Mutating a minibinder against a CBM20 domain-containing protein

The target was a CBM20 domain-containing protein from Bacteroidota.

Target sequence: MKKVKFYFKLTSKGSLNNVFFYPEKEDTKIRLKVDSEGKKWESTEFELLVEDPFDYSLTVFGVSGTKWEAELKLVNKEGRHSFIKWEGVTGDTRRNISKRTKPVKNIPKDLTS

Starting binder sequence: QEFDFDPENGVAVVLEDETKDGNTVVVILVKLGTSDIVEAYALVNDKKGNFLSAEDLVRFRESEIPSVVKNVRDLLKEHGYELKN

The predicted pose of the binder on its target:
Amino acid sequence: MKKVKFYFKLTSKGSLNNVFFYPEKEDTKIRLKVDSEGKKWESTEFELLVEDPFDYSLTVFGVSGTKWEAELKLVNKEGRHSFIKWEGVTGDTRRNISKRTKPVKNIPKDLTS
Amino acid sequence: QEFDFDPENGVAVVLEDETKDGNTVVVILVKLGTSDIVEAYALVNDKKGNFLSAEDLVRFRESEIPSVVKNVRDLLKEHGYELKN
């Protein structure tokens, strides 16, 4: 296990009601700041203890038909680097819900130092 | 007693009811990742079907599902939801 720094951002074409990002090994949701329109949801930089595969839950709530995209970036001394990208439409999981939970294998070791 | 989530998405509906204001409240369980952790959410729609809100209620172990489901109406009351009946 190694401490790794991350940054999460989600944007949407319409207002969303809530966004929850839950790394599996943490007991708490990652805190997200939301803009006044509910269209940009953003963390500060945060640290996690990381194992391979990286396991998480992203749950997006909003009126069905709202397009969104999100990214989790790895943060090191050289900057922020793309790690996981998601996209979806609320309602693709269940009415008013979009959920993503696929674990990520083969974490880029050259970016975690 | 095992509870069956949607195999693709890990989501299950455990209550659909009406609030005193005439809105529909739905409680769902969402399996978090691949662990045995589950979270309950309350989703509210108005009479016309417009989505109003989503609120997390409680996080718990999968083995606790029967207890959570049995007490789901009390859980809603604790979070300020007033059910019609």

Every structure and binding outcome here was computed by prediction, and none was measured.

With L32S in place, the binder was predicted to bind the target better than the starting design. In this binder loop, leucine had rested against target Y22 and S57, whereas serine hydrogen-bonded to target E24. Elsewhere, binder E39 gained a hydrogen bond to target S57, and binder D56 bonded to target Y22 and settled against K29, although binder T34 lost its backbone bond to target D55. A small polar residue may have let the neighboring strands seat better. This mutant became the incumbent, the design on which further mutations were made.

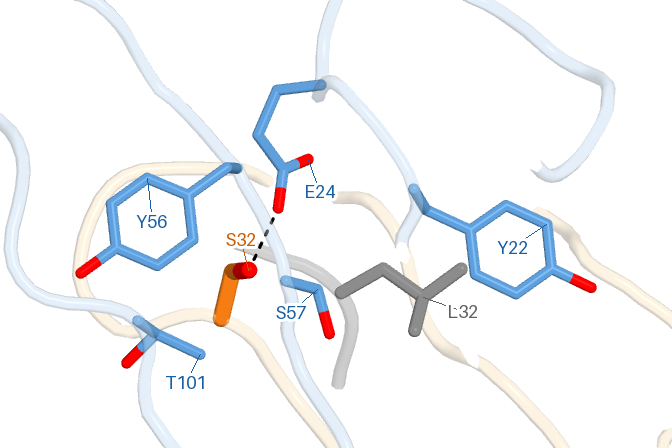
L32S, with the old side chain in gray, the new one in orange, and target residues including Y22, E24 and S57 in blue. Here and below, any dashes link polar atoms that lie close in one sampled model; the text counts only contacts that most of the models share.

Upon N45Y, the complex was predicted to form more readily. Asparagine, on the binder's third strand, had only grazed target R95. Tyrosine lay against target R95 and N96 and hydrogen-bonded to N96, suggesting that its longer reach and polar tip suited this target loop. The mutation was kept.

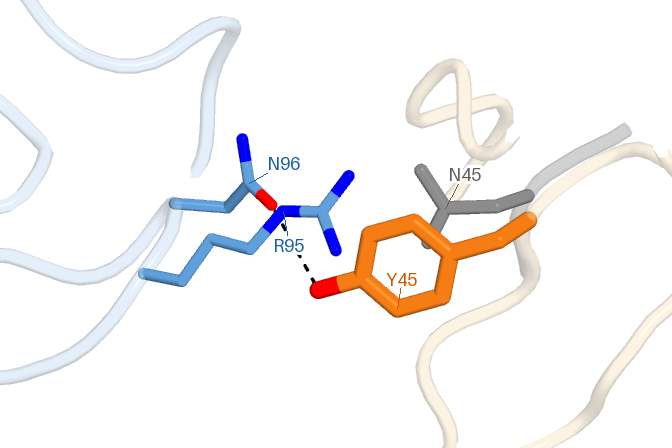
N45Y beside target R95 and N96.

The L43F+E55D+D56N mutant was predicted to associate far less readily than the incumbent. On the third strand, phenylalanine kept leucine's contacts with target F61 and I97 and added N96. On the fourth, E55D gave up a faint contact with target F20. Binder D56 had packed against target F20, hydrogen-bonded to Y22 and formed a salt bridge with K29, but neutral asparagine merely brushed the rings. Hydrogen bonds from binder E39 and A54 also disappeared. The lost charge was a plausible cause, though the mutations were not separated here. None was kept.

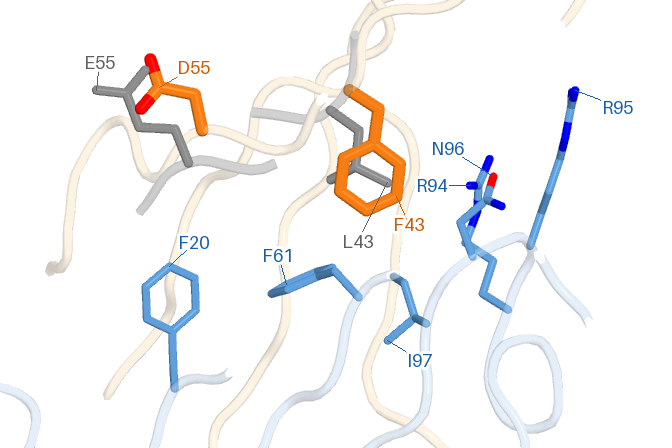
L43F and E55D, with target residues including F20, F61, N96 and I97.

With V11I in place, predicted binding was about the same. Valine on the binder's first strand had skimmed target T93 and R94, while the larger isoleucine packed against target R94, I97 and K99. The added contact brought no evident benefit, and the incumbent stayed.

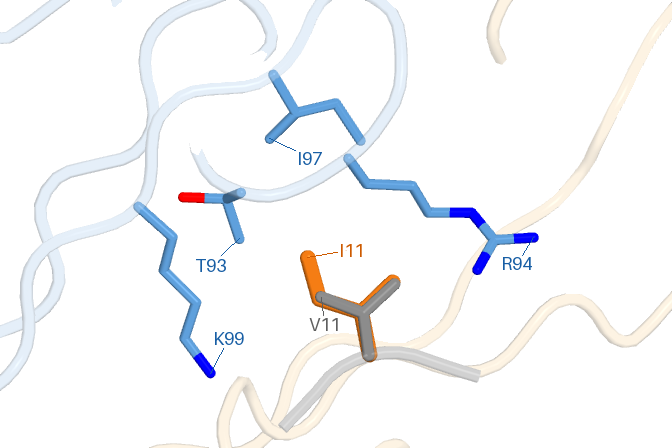
V11I among target T93, R94, I97 and K99.

Upon E39V, the modelled complex formed more readily. This third-strand position kept its packing against target Y22 but lost its hydrogen bond to target S57, while nearby binder Y41 gained packing and a hydrogen bond with target T59. Removing a long, charged side chain may have eased the fit beside the target's strands. The mutant became the incumbent.

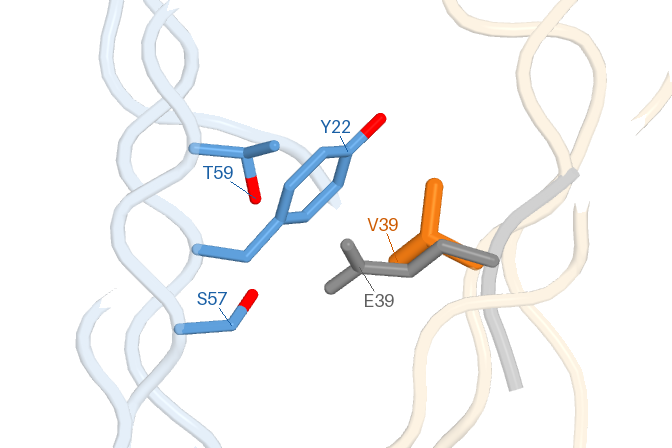
E39V near target Y22, S57 and T59.

The Y41R+L52I+D56A mutant was predicted to associate far less readily and was discarded. It could not be placed reliably on the target, so only the old contacts offered clues. Binder Y41 had covered target F20, T59 and F61, the backbone of binder L52 on the fourth strand had bonded to target N17, and binder D56 had paired with target K29. Losing an aromatic ring and a salt bridge together may have been too costly.

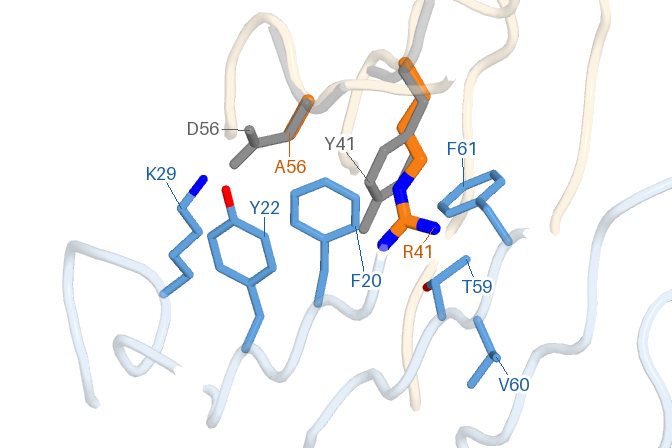
Y41R and D56A laid onto the incumbent's pose, with target residues including F20, K29, T59 and F61.

With G33D+A54R+D56E in place, the binder was expected to bind far worse, and again its position on the target was uncertain. Binder G33, in a loop, had lightly touched target D55, Y56 and T101. Binder A54, on the fourth strand, had made backbone hydrogen bonds to target N17 and N18 and sat against F61, where arginine might not fit. D56E lengthened the partner of target K29. Blame could not be divided from this mutant alone, and the incumbent remained.

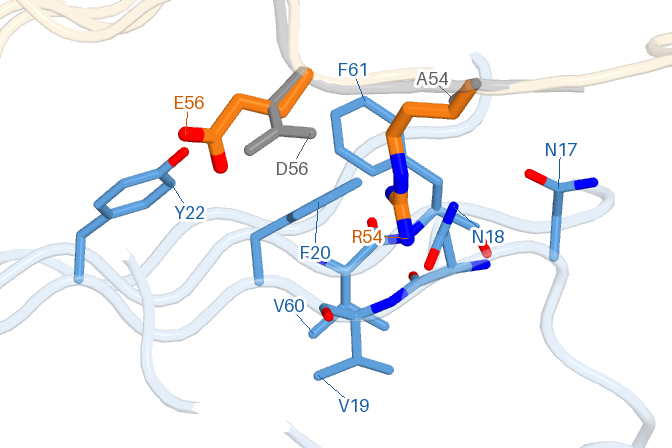
A54R and D56E laid onto the incumbent's pose, with target residues including N17, N18, F20 and F61.

Upon D56E alone, the complex was predicted to form far less readily. Glutamate still met target F20 and hydrogen-bonded to Y22, but lost both the packing and the salt bridge with target K29. Binder V39, Y41 and R59 also lost contacts. Because the charge was unchanged, the extra methylene probably put the carboxylate out of position. Aspartate was retained.

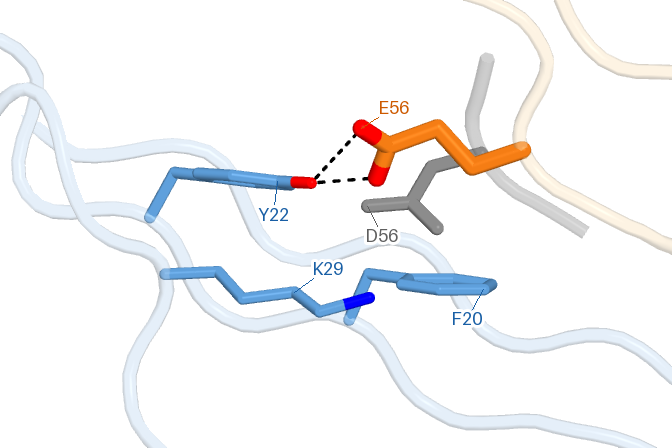
D56E beside target F20, Y22 and K29.

The F51R mutant was computed to associate far less readily than the incumbent. Phenylalanine, in a binder loop, had nestled among target N17, F61, G62 and N96. Arginine stayed against N17 and hydrogen-bonded to the backbone of target G62, R95 and N96, but no longer packed against F61. Contacts elsewhere were both gained and lost. The new polar bonds apparently could not replace the ring's fit, and the mutation was dropped.

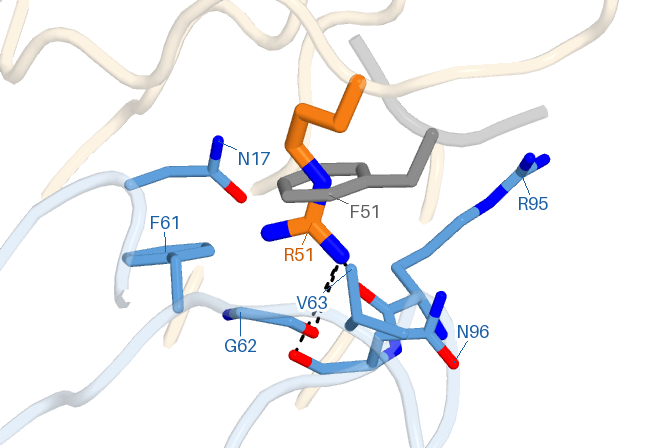
F51R with target residues including N17, F61, G62, R95 and N96.

With F51S in place, predicted binding was also far worse. Serine hydrogen-bonded to target N17 and N96 but gave up the packing against F61 and G62, while binder Y41 lost target T59 and binder A54 lost its backbone bond to target N17. Neither a long nor a short polar residue had served, which pointed to a need for the broad nonpolar ring. Phenylalanine stayed.

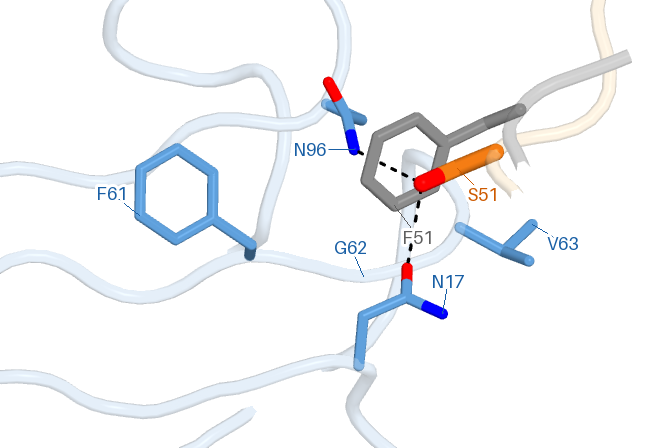
F51S among target N17, F61, G62, V63 and N96.

Upon V11E+L43P+E55R, the modelled complex formed less readily. Binder E11 gained a salt bridge with target R94, and binder R55 remained as marginal as the glutamate before it. Binder P43 lost target I97 and scarcely reached F61, while binder Y45 and L52 also lost contacts. Proline lacks a backbone amide hydrogen and may have disturbed the third strand, but its effect was not isolated. The mutant was set aside.

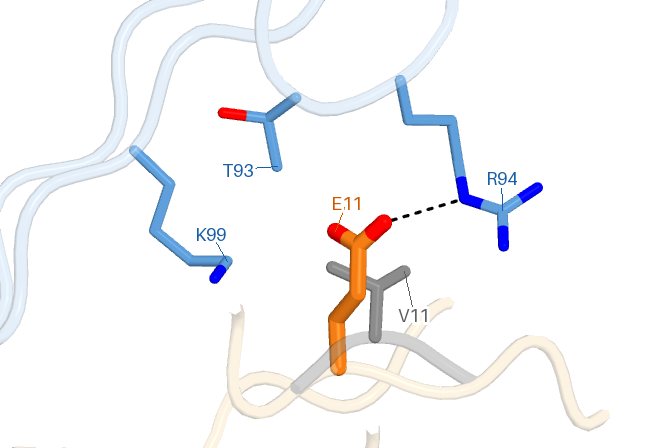
V11E near target T93, R94 and K99.

The A54Y mutant was predicted to associate far less readily, with no dependable placement on the target. Alanine had tucked against target F61 while its backbone bonded to target N17 and N18. So close an approach probably left no room for a bulky side chain, a reading consistent with the earlier mutant containing A54R. Alanine was kept.

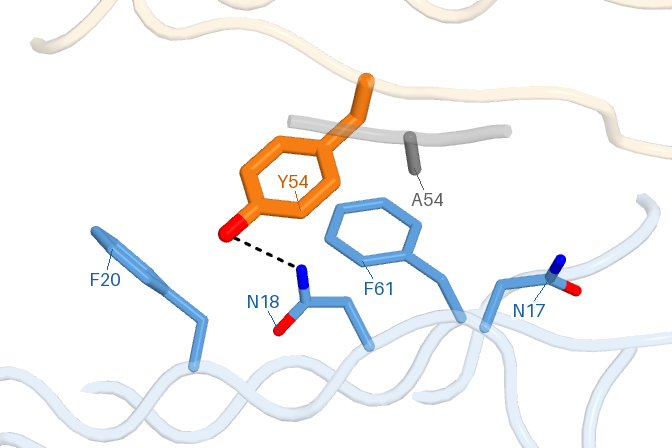
A54Y with target N17, N18, F20 and F61.

With E55S in place, the binder was expected to bind about as well as before. Glutamate and serine alike made only glancing contact with target N18 and F20, so this side chain seemed to contribute little, despite lying between two sensitive positions. The incumbent was unchanged.

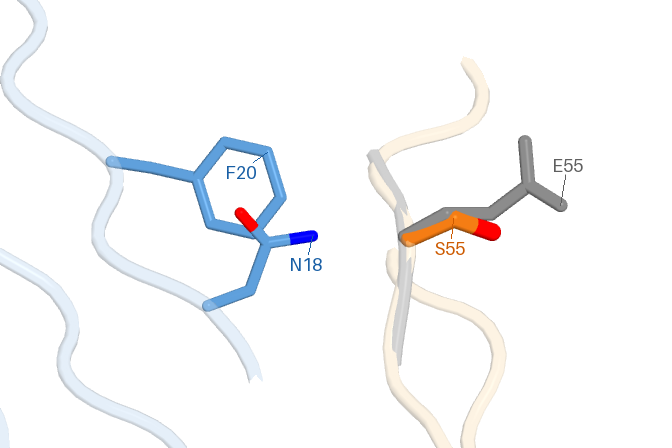
E55S beside target N18 and F20.

Upon V11Y, the complex was predicted to form less readily. Where valine had hardly reached the target, tyrosine packed against target T93 and R94 and hydrogen-bonded to R94, but binder N9 lost its bond to the backbone of target T93. The ring may have displaced its neighbor in a way the smaller isoleucine had not. It was not carried forward.

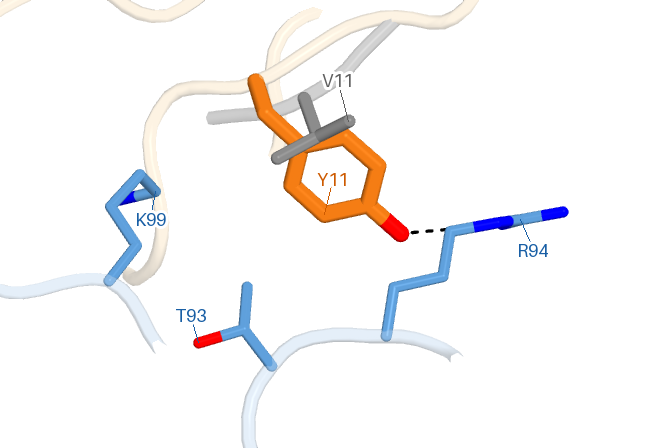
V11Y near target T93, R94 and K99.

The Y41I mutant was computed to associate far less readily than the incumbent. Isoleucine still touched target F20 and F61 but lost tyrosine's packing and hydrogen bond with target T59. Binder T34, L43 and R59 also lost contacts, although binder S32 bonded to target E24. A branched aliphatic side chain probably covered this aromatic surface less well than a flat ring, and tyrosine stayed.

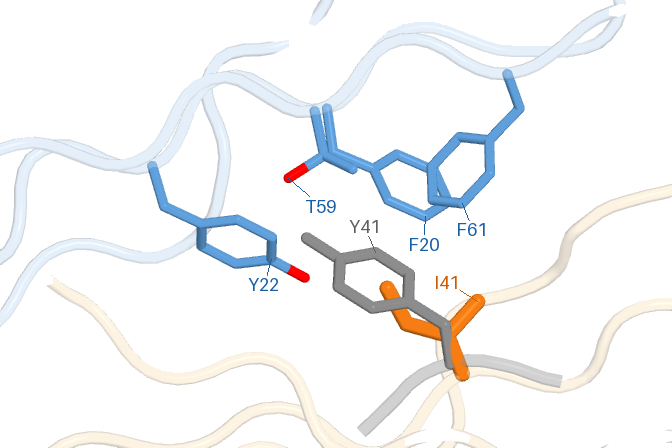
Y41I with target F20, Y22, T59 and F61.

With S35K in place, predicted binding was about the same. Serine, in a binder loop, had touched and hydrogen-bonded to target E24, whereas lysine found no lasting partner despite its complementary charge. Binder R59 also lost a bond to the backbone of target P23. These contacts appeared dispensable, and the incumbent remained.

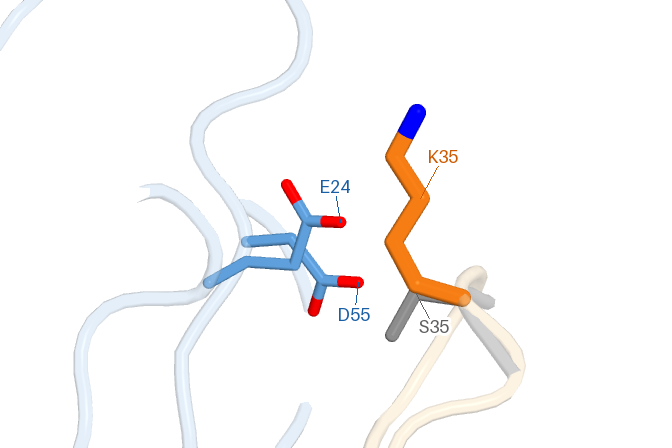
S35K near target E24 and D55.

Upon V11I+I37R+V39S, the modelled complex formed more readily. Binder I11 packed against target R94 and I97. On the third strand, binder I37 had only brushed target E24, but arginine formed a salt bridge with target D27, while V39S loosened the contact with target Y22. Hydrogen bonds from binder Y41, A54 and R59 to target T59, N17 and P23, respectively, were lost. Since V11I alone had been neutral, the salt bridge was an attractive explanation, though neither I37R nor V39S was tested singly. All three mutations were kept.

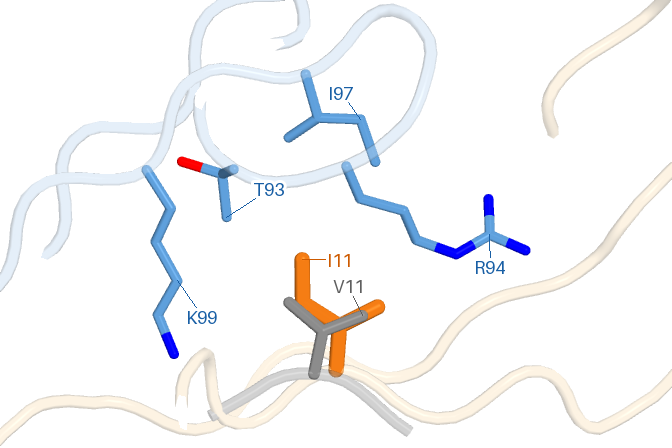
V11I in the triple mutant, with target T93, R94, I97 and K99.

That mutant was the best overall. It differed from the start by V11I+L32S+I37R+E39S+N45Y and was predicted to bind far better, with a confidently modelled interface.

Final binder sequence: QEFDFDPENGIAVVLEDETKDGNTVVVILVKSGTSDRVSAYALVYDKKGNFLSAEDLVRFRESEIPSVVKNVRDLLKEHGYELKN

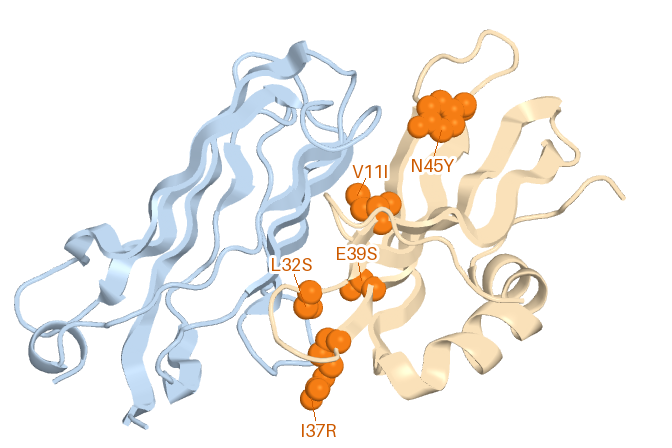
The final complex, with the target in pale blue, the binder in pale orange and side chains that differ from the start as orange spheres.

Taken together, the predictions favored a binder that covered target F20 and F61, with aromatic Y41 and F51, leucine at binder position 43 and a small A54 close enough for backbone hydrogen bonding. They favored aspartate specifically at binder position 56, facing target K29. Around that core they preferred serine at 32, tyrosine at 45 and a compact uncharged residue at 39, possibly helped by arginine at 37 opposite target D27. Binder positions 35 and 55 tolerated the single mutations tried. The predictions argued against bulk at 54, polar replacements at 51, loss of the ring at 41, tyrosine at 11 and even the conservative glutamate at 56.